Designing a minibinder against the acetyltransferase YitI

The starting design was a helical minibinder of 77 residues, modelled against YitI, a GNAT family acetyltransferase from Flavobacterium branchiophilum.

Target sequence: MVIKLDPCAVLSVRQSVLRIGLPLESCVFEGDNEPNTQHFGFVVGQRIVGVVTLMKKEHHQLNHQNSFQLRGMAVLDAFRGQNIGNALLKQCEIAVASFEKSLIWMNARKGALDFYSKFQYEVVGFGFEIDQIGTHFLMKKEFYR

Starting binder sequence: QELSEGDENAFRLFVSLVEKHGEEKALLLGRLVLGNYFEDFSPEKLERVAEEMYREIREKGDIEAAREILKKAIEEQ

The two are predicted to dock like this:
């Protein structure tokens, strides 16, 4: 079940998946507390097992009125392979559905290309390196009402 | 006597949720935050502890009593 979360409620999953062994403070992203930022969590039992964040943010290579960055997609290892990422991504797409025209974009790790491509996200340009993190690809999907 | 740094972080997050939301949402999100930090708590324990802490914080304004509830819940393990 996907629910809307406060910014503070995504931090433990981000830490476990994206910031292993780092302090909780490193799990706070710039923009987390902005009014237009939305956080979603997938709940199993009494636990948040997957999270994603959708921020209103333009990309310098993409020119769109209602542009949103998807960040911090993370699912606990024990719960992978259960379509939790699918549900979280769908919730982000629902969140922009009220706009006549909108864009969701992300800097996807190489290993996530097939996942986002399955949901009709398109690679823009070529891969690029983020120091000490690895190869990433800009991906986007446009939405029309 | 004192909560560990990690347990203190969980406590502060719970308090912030209670201060920001009404009872239903604060208890829902509060139970989930506690559940992610205290994997050994049963669902029944999570519900009890969250409700007791909520009551102390929201209804009595007693943050330290809520902290003691969490400390006792951790010690019960």
């Amino acid at each position: 079940m996907v629910i809307k979360l406060d910014p503070c409620a995504v931090l433990s999953v981000r830490q476990s998946v994206l910031r292993i062994g780092l302090p909780l403070e490193s799990c706070v992203f710039e923009g987390d507390n902005e009014p237009n930022t939305q956080h979603f969590g997938f709940v199993v039992g009494q636990r948040i097992v997957g999270v994603v964040t959708l921020m209103k943010k333009e990309h310098h290579q993409l020119n769109h009125q209602n542009s949103f960055q998807l960040r911090g997609m993370a699912v606990l290892d024990a719960f992978r392979g259960q379509n939790i990422g699918n549900a979280l991504l769908k919730q982000c797409e629902i969140a922009v559905a009220s706009f006549e025209k909108s864009l969701i974009w992300m800097n996807a790790r190489k290993g996530a290309l097939d996942f986002y491509s399955k949901f009709q996200y398109e690679v823009v340009g070529f891969g690029f390196e983020i120091d000490q993190i690895g190869t990433h690809f800009l991906m986007k999907k446009e939405f029309y009402r | 006597q004192e909560l560990s740094e990690g347990d203190e972080n969980a406590f502060r997050l719970f308090v912030s949720l209670v201060e920001k939301h009404g009872e239903e949402k604060a208890l829902l999100l509060g139970r989930l935050v506690l559940g992610n930090y205290f994997e050994d708590f049963s669902p029944e324990k999570l519900e009890r502890v969250a409700e007791e802490m909520y009551r102390e914080i929201r209804e009595k304004g007693d943050i330290e009593a809520a902290r003691e509830i969490l400390k006792k819940a951790i010690e019960e393990q």

The binder's first helix lay along the target's D6, C8 and L24, with a salt bridge from binder K20 to D6 and a hydrogen bond from the neighbouring H21 to the same aspartate. On the second helix, L32 rested against the target's V43, Q46, R47 and I48, while V33 met target A9 and Y37 met target S12. Binder N36 hydrogen-bonded to S12 and to the backbone of I48. Further along, binder E39 leaned on target R47, and binder P43 and L46 on target Q46.

All structures and binding effects described here were computed, and only experiments could confirm them. Each variant carried one or more swaps in the binder and was compared with the template, meaning the best design up to that point.

1. L46Y underperformed the starting design in silico. On the binder's third helix, tyrosine lay against target Q46 just as leucine had, but elsewhere binder V33 lost touch with target A9. The larger ring may have shifted the way the binder sat without offering anything in return. Leucine was kept.

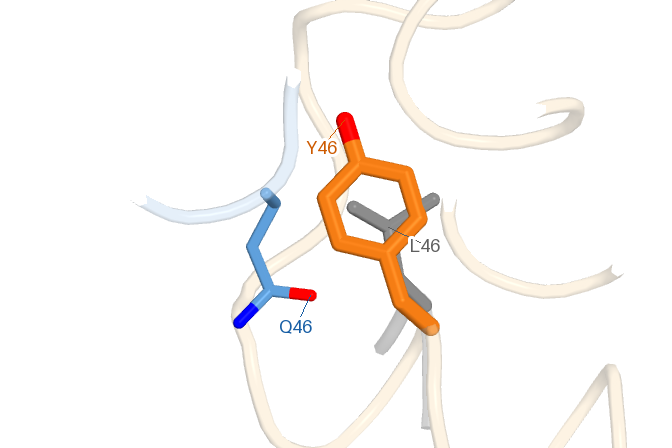
The L46Y swap beside target Q46, with the old side chain in gray, the new one in orange and the target's residues in blue. Each close-up shows one of several predicted models, with close polar atoms joined by dashes; the text counts only contacts that most of the models share.

2. F41W was predicted to bind far better, and it became the template. Neither ring at this loop position made steady contact with the target, so the effect was presumably indirect. Binder R12 gained a salt bridge to target E25 and binder L13 reached target L24, while binder K20 kept its salt bridge to target D6 but no longer nestled against it. One reading is that the larger tryptophan settled the binder's own fold and so presented the first helix better.

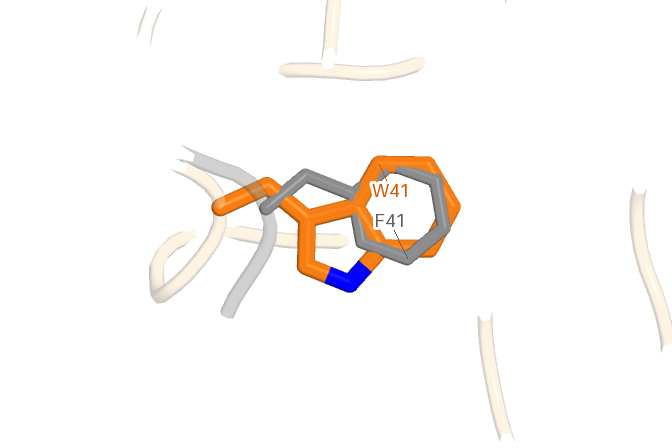
The F41W swap, with no target residue near enough to be drawn.

3. With P43V, the modelled interface deteriorated. Valine touched target Q46 from the binder's third helix, as proline had, so the contacts did not explain the decline. The template kept its proline.

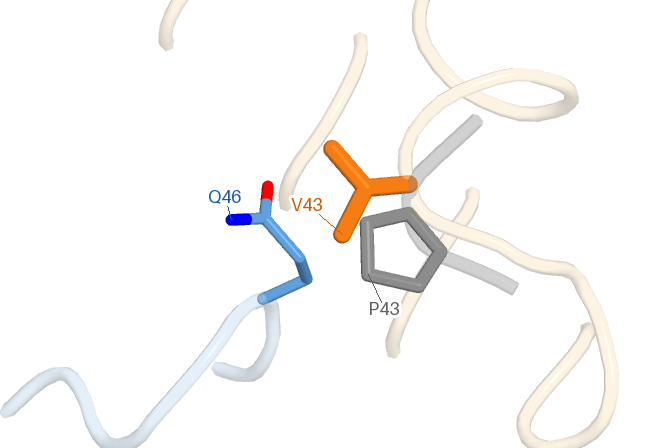
The P43V swap next to target Q46.

4. Y37L was predicted to be very harmful. The tyrosine on the binder's second helix had rested against target S12, and with leucine there the binder could no longer be placed reliably on the target. Leucine is hydrophobic but has neither the flat ring nor the hydroxyl, and either could have mattered beside a small polar residue such as serine. The swap was dropped.

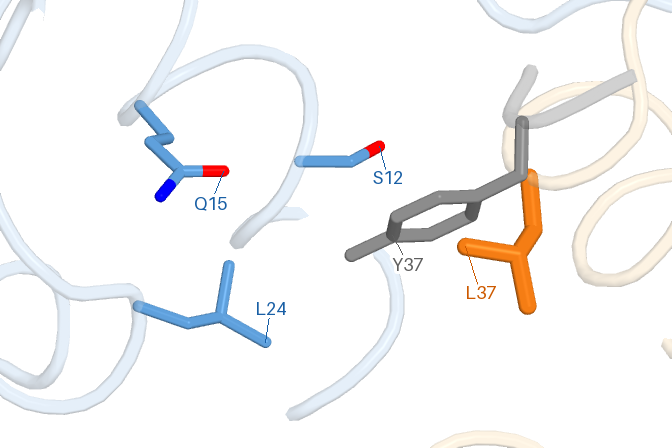
The Y37L swap with target S12, Q15 and L24.

5. S4T/K20R outperformed the template in silico, and both swaps were carried forward. Position 4, in a loop near the binder's start, had no steady target contact as serine or threonine. On the first helix, arginine preserved the salt bridge that lysine had made to target D6. Its broad guanidinium group pairs well with a carboxylate, which offered a possible explanation, but the swaps came together and neither could be given the credit.

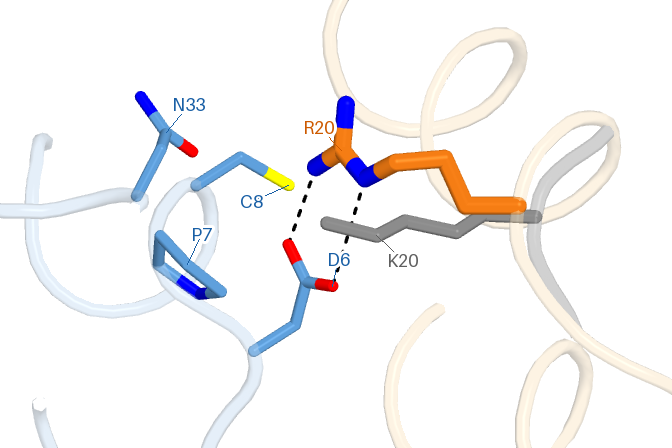
The K20R swap with target D6, P7, C8 and N33.

6. R20M/L32Y was predicted to bind far worse and was discarded. No dependable binding arrangement emerged for this variant. Methionine removed the charge that had paired with target D6, while tyrosine put a large ring with a polar tip where leucine had fitted against target V43, Q46 and I48. Either change could have been damaging, and the pair did not separate them.

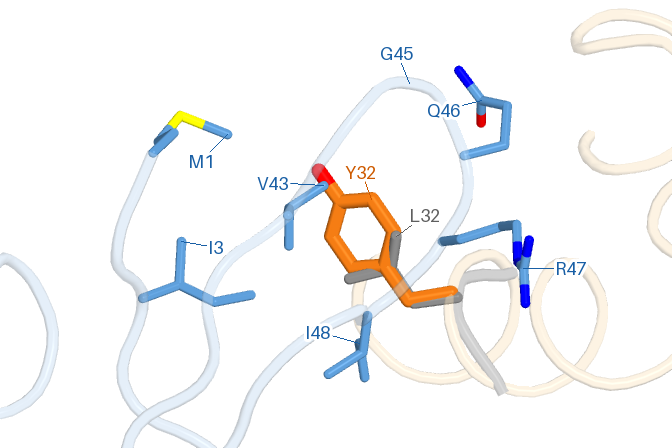
The L32Y swap among target residues including I3, V43, Q46, R47 and I48.

7. L32V underperformed by a wide margin in silico, so leucine stayed. The binder's position on the target became uncertain, even though the side chain was still hydrophobic. Valine is shorter and branches close to the backbone, so it probably could not reach across target V43, Q46 and I48 as leucine had. It is also less at home in a helix.

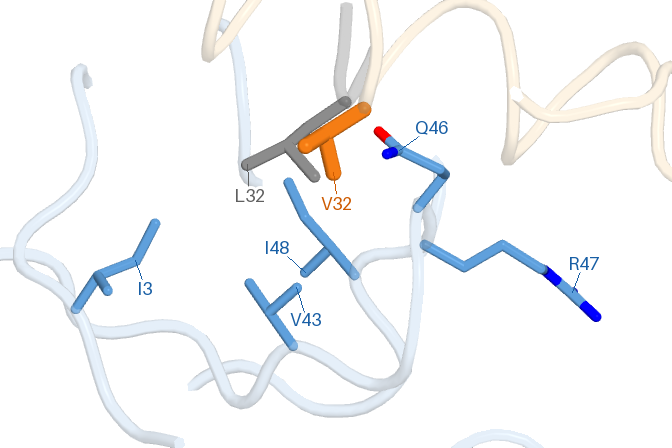
The L32V swap facing target I3, V43, Q46, R47 and I48.

8. The modelled interface deteriorated sharply with Y37F, which was set aside. Phenylalanine still lay against target S12, but binder H21 lost its close fit with target D6, and binder N36 lost its contact with target R47. Because only the hydroxyl had been removed, an aromatic ring alone appeared insufficient here. No hydrogen bond from that hydroxyl to the target had been seen, so its exact role remained unclear.

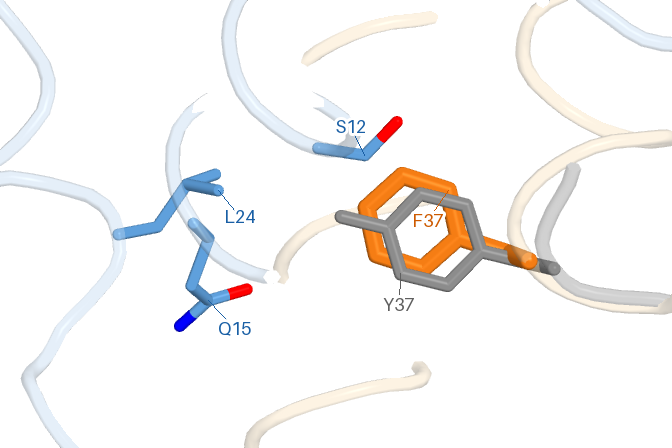
The Y37F swap with target S12, Q15 and L24.

9. For L32M, the prediction was much weaker binding, and the template stood. Methionine kept the contacts with target V43 and I48 and reached target I3, but gave up target Q46. Binder P43 also came away from Q46, and binder N36 from target R47. The longer, unbranched chain may have seated the second helix differently, at the expense of neighbouring contacts.

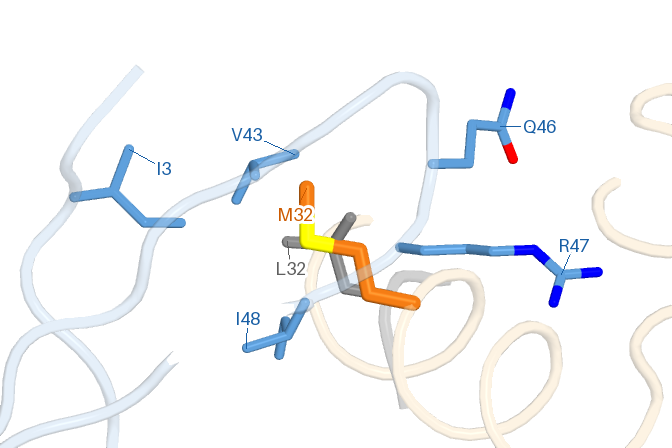
The L32M swap near target I3, V43, Q46, R47 and I48.

10. L32R was predicted to be severely harmful and was not adopted. The model settled on no trustworthy placement for the binder. Arginine brought a long, charged side chain to the hydrophobic surface of target V43 and I48, close to the target's own positive R47. The cost of burying a charge and repulsion between like charges could both have added to a poor fit in shape.

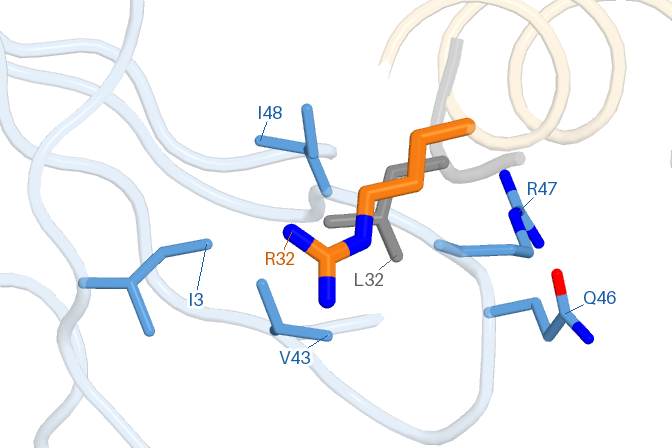
The L32R swap alongside target I3, V43, Q46, R47 and I48.

11. G35S fell far short of the template in silico. The glycine on the binder's second helix had only grazed target Q46 and R47, yet with serine the complex could not be modelled with confidence. Glycine lets a helix approach another surface very closely, and even a small side chain may have been too much for this gap. Glycine was retained.

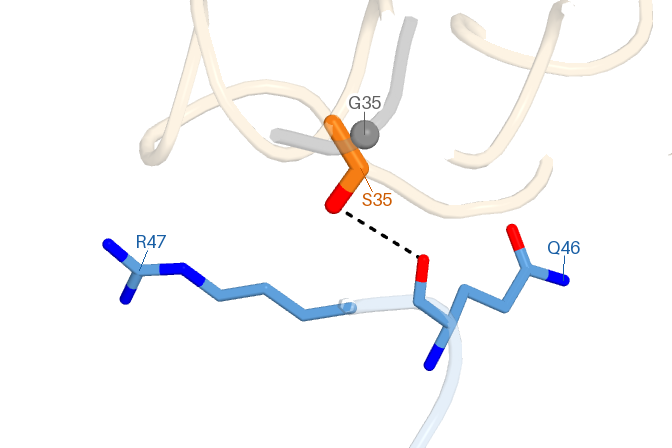
The G35S swap opposite target Q46 and R47.

12. E39Q was predicted to bind worse, so glutamate remained. In the template, this residue in the loop after the second helix both lay against target R47 and formed a salt bridge with it. Glutamine kept the contact but lost the salt bridge, and binder N36 also parted from R47. Since the two side chains are almost the same size, the negative charge was the likely source of the difference.

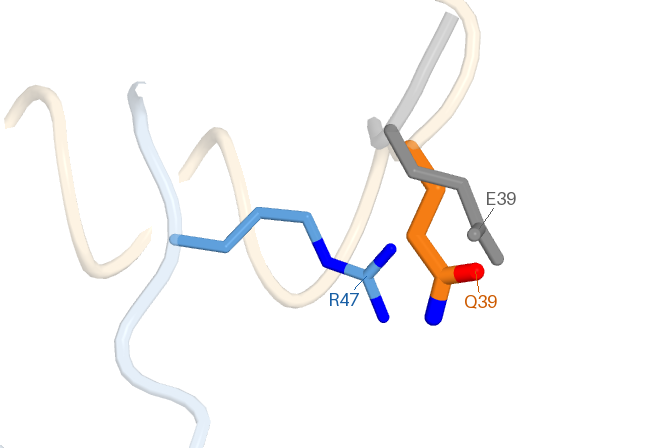
The E39Q swap beside target R47.

13. With H21N the modelled interface improved, and this variant became the template. In the loop between the binder's first and second helices, asparagine kept the hydrogen bond to target D6 without pressing against it as histidine had. Binder R20 gained a hydrogen bond to target N33, and binder L29 came into contact with target L5. The smaller hydrogen-bond donor may have let its neighbours draw closer to the target.

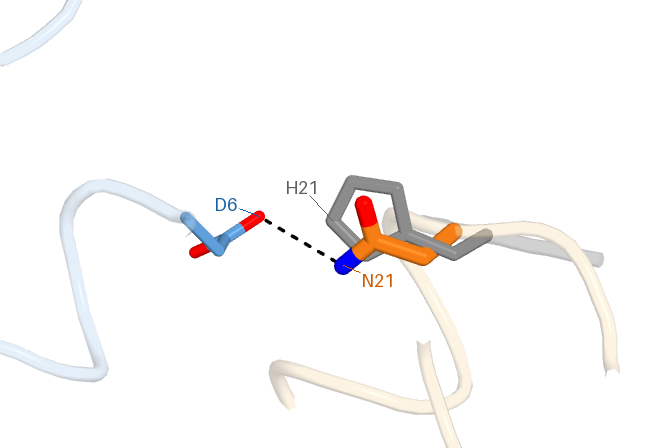
The H21N swap with target D6.

14. L32F/Y37V underperformed heavily in silico, and neither swap was kept. Phenylalanine touched target I3, V43, Q46 and I48 but lost leucine's contact with target R47, while valine made no steady contact where tyrosine had met target S12. Binder V33 also left target A9, and binder N36 lost its hydrogen bond to S12. The second helix seemed to have been unseated, though the blame could not be divided between the swaps.

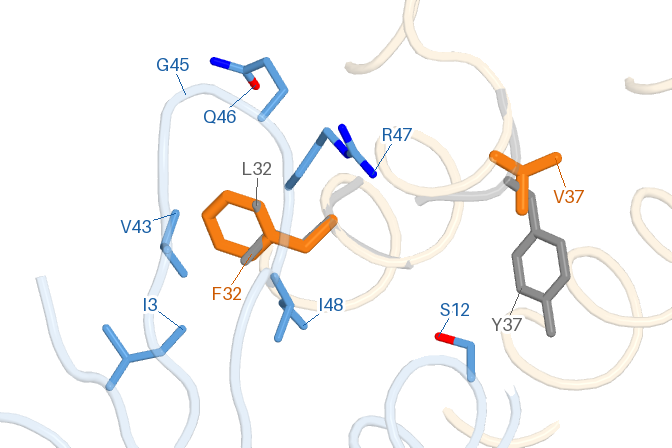
The L32F/Y37V swaps with target residues including I3, S12, V43, Q46, R47 and I48.

15. I69V was predicted to be harmless, with no real gain. This position on the binder's fourth helix had no steady target contact with either side chain. Removing a methyl group away from the interface was apparently tolerated, and the template kept isoleucine.

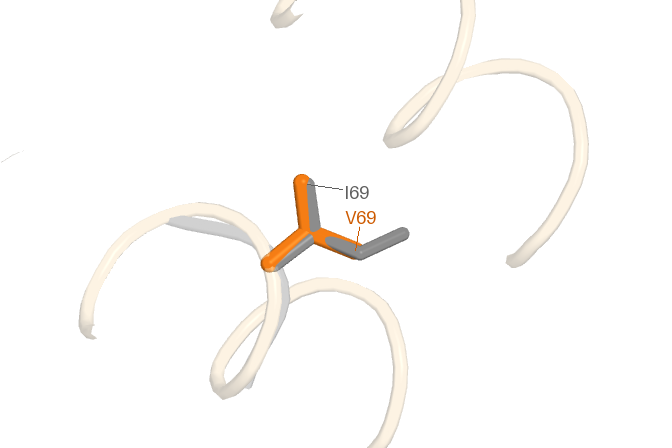
The I69V swap, with no target residue within drawing range.

16. G35E was predicted to bind much worse and was rejected. The binder again lacked a reliable position on the target. Glutamate might have been expected to pair with the nearby target R47, but it had to occupy a spot where glycine only brushed target Q46 and R47. Together with the serine variant, this suggested that there was no room for a side chain, whether neutral or charged.

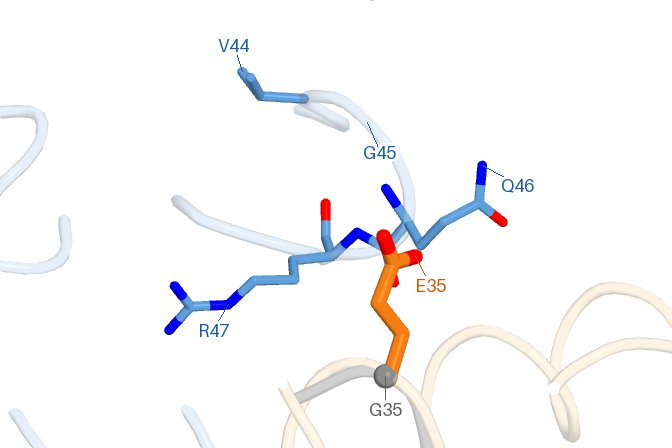
The G35E swap, laid onto the earlier design's pose, with target V44, G45, Q46 and R47.

17. K25V/M53L performed about as well as the template in silico and was not carried forward. Lysine on the binder's second helix had only skimmed target D6, and valine made no steady contact. Position 53 on the third helix had no steady target contact as methionine or leucine. Both positions seemed peripheral to the interface, although opposing effects could have cancelled.

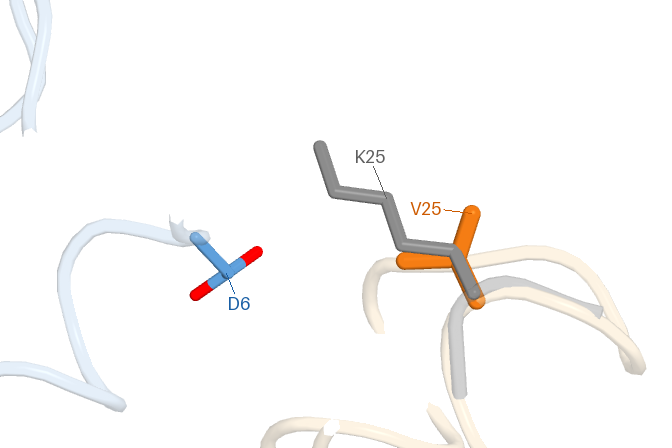
The K25V swap near target D6.

18. P43V, tried on the current template, left the modelled interface essentially unchanged. Both proline and valine again touched target Q46. The same swap had underperformed in variant 3, before S4T, K20R and H21N were added, so its effect may have depended on the rest of the binder. Valine offered no advantage in either setting, and proline stayed.

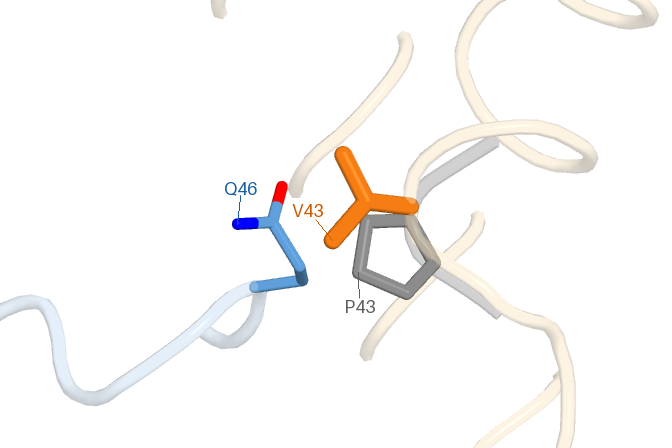
The P43V swap beside target Q46.

19. L17A caused a large deterioration in the modelled interface and was dropped. Leucine on the binder's first helix had covered target D6 and C8, whereas alanine scarcely reached C8. Binder S16 came into contact with C8, but binder L29 lost target L5 and binder V33 lost target A9. The leucine's hydrophobic bulk probably both filled this part of the interface and helped hold the second helix in position.

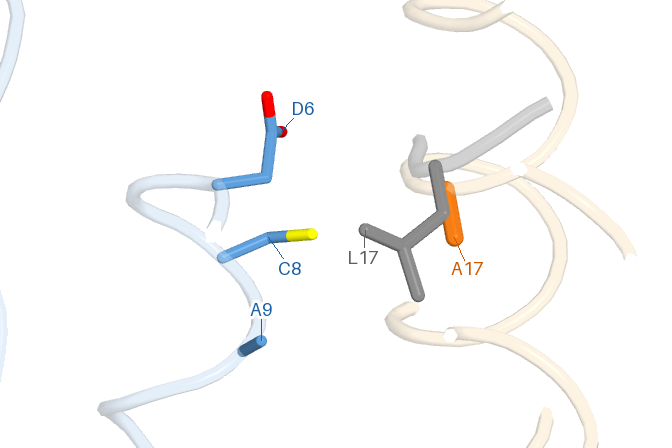
The L17A swap with target D6, C8 and A9.

The best design overall was variant 13, which carried S4T/K20R/H21N/F41W. It was predicted to bind far better than the starting design, and its interface was modelled with confidence.

Final binder sequence: QELTEGDENAFRLFVSLVERNGEEKALLLGRLVLGNYFEDWSPEKLERVAEEMYREIREKGDIEAAREILKKAIEEQ

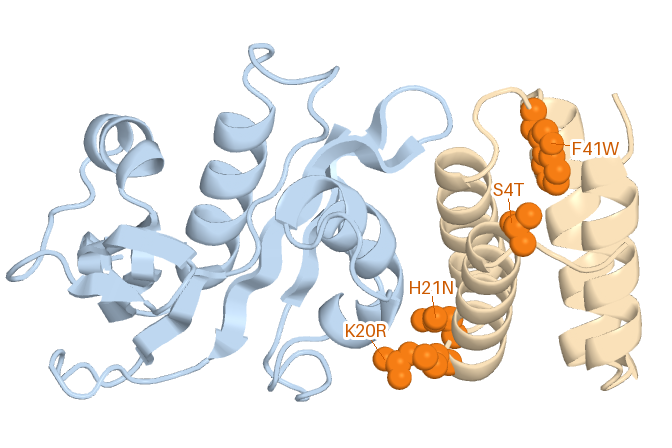
The whole final complex, with the target in pale blue, the binder in pale orange and the side chains that differ from the start as orange spheres.

Taken together, the predictions favored a closely fitted hydrophobic centre with polar partners around it. On the binder's second helix they favored leucine at 32 against target V43, Q46, R47 and I48, glycine at 35, and tyrosine at 37 against target S12. Between these, binder N36 hydrogen-bonded to S12 and the I48 backbone, although it was never varied. On the first helix they favored leucine's bulk at 17 over target D6 and C8.

Among the polar contacts, the favored design met target D6 with a positive residue at binder position 20 and a small hydrogen-bond donor at 21, and met target R47 with a negative residue at 39. Tryptophan at binder position 41 was strongly favored despite making no steady target contact, and it came with a salt bridge from binder R12 to target E25.

The predictions argued against any other size, shape or charge tried at binder position 32, adding a side chain at 35, replacing the tyrosine at 37 even with phenylalanine, shrinking 17, neutralizing 39 and enlarging 46 to tyrosine.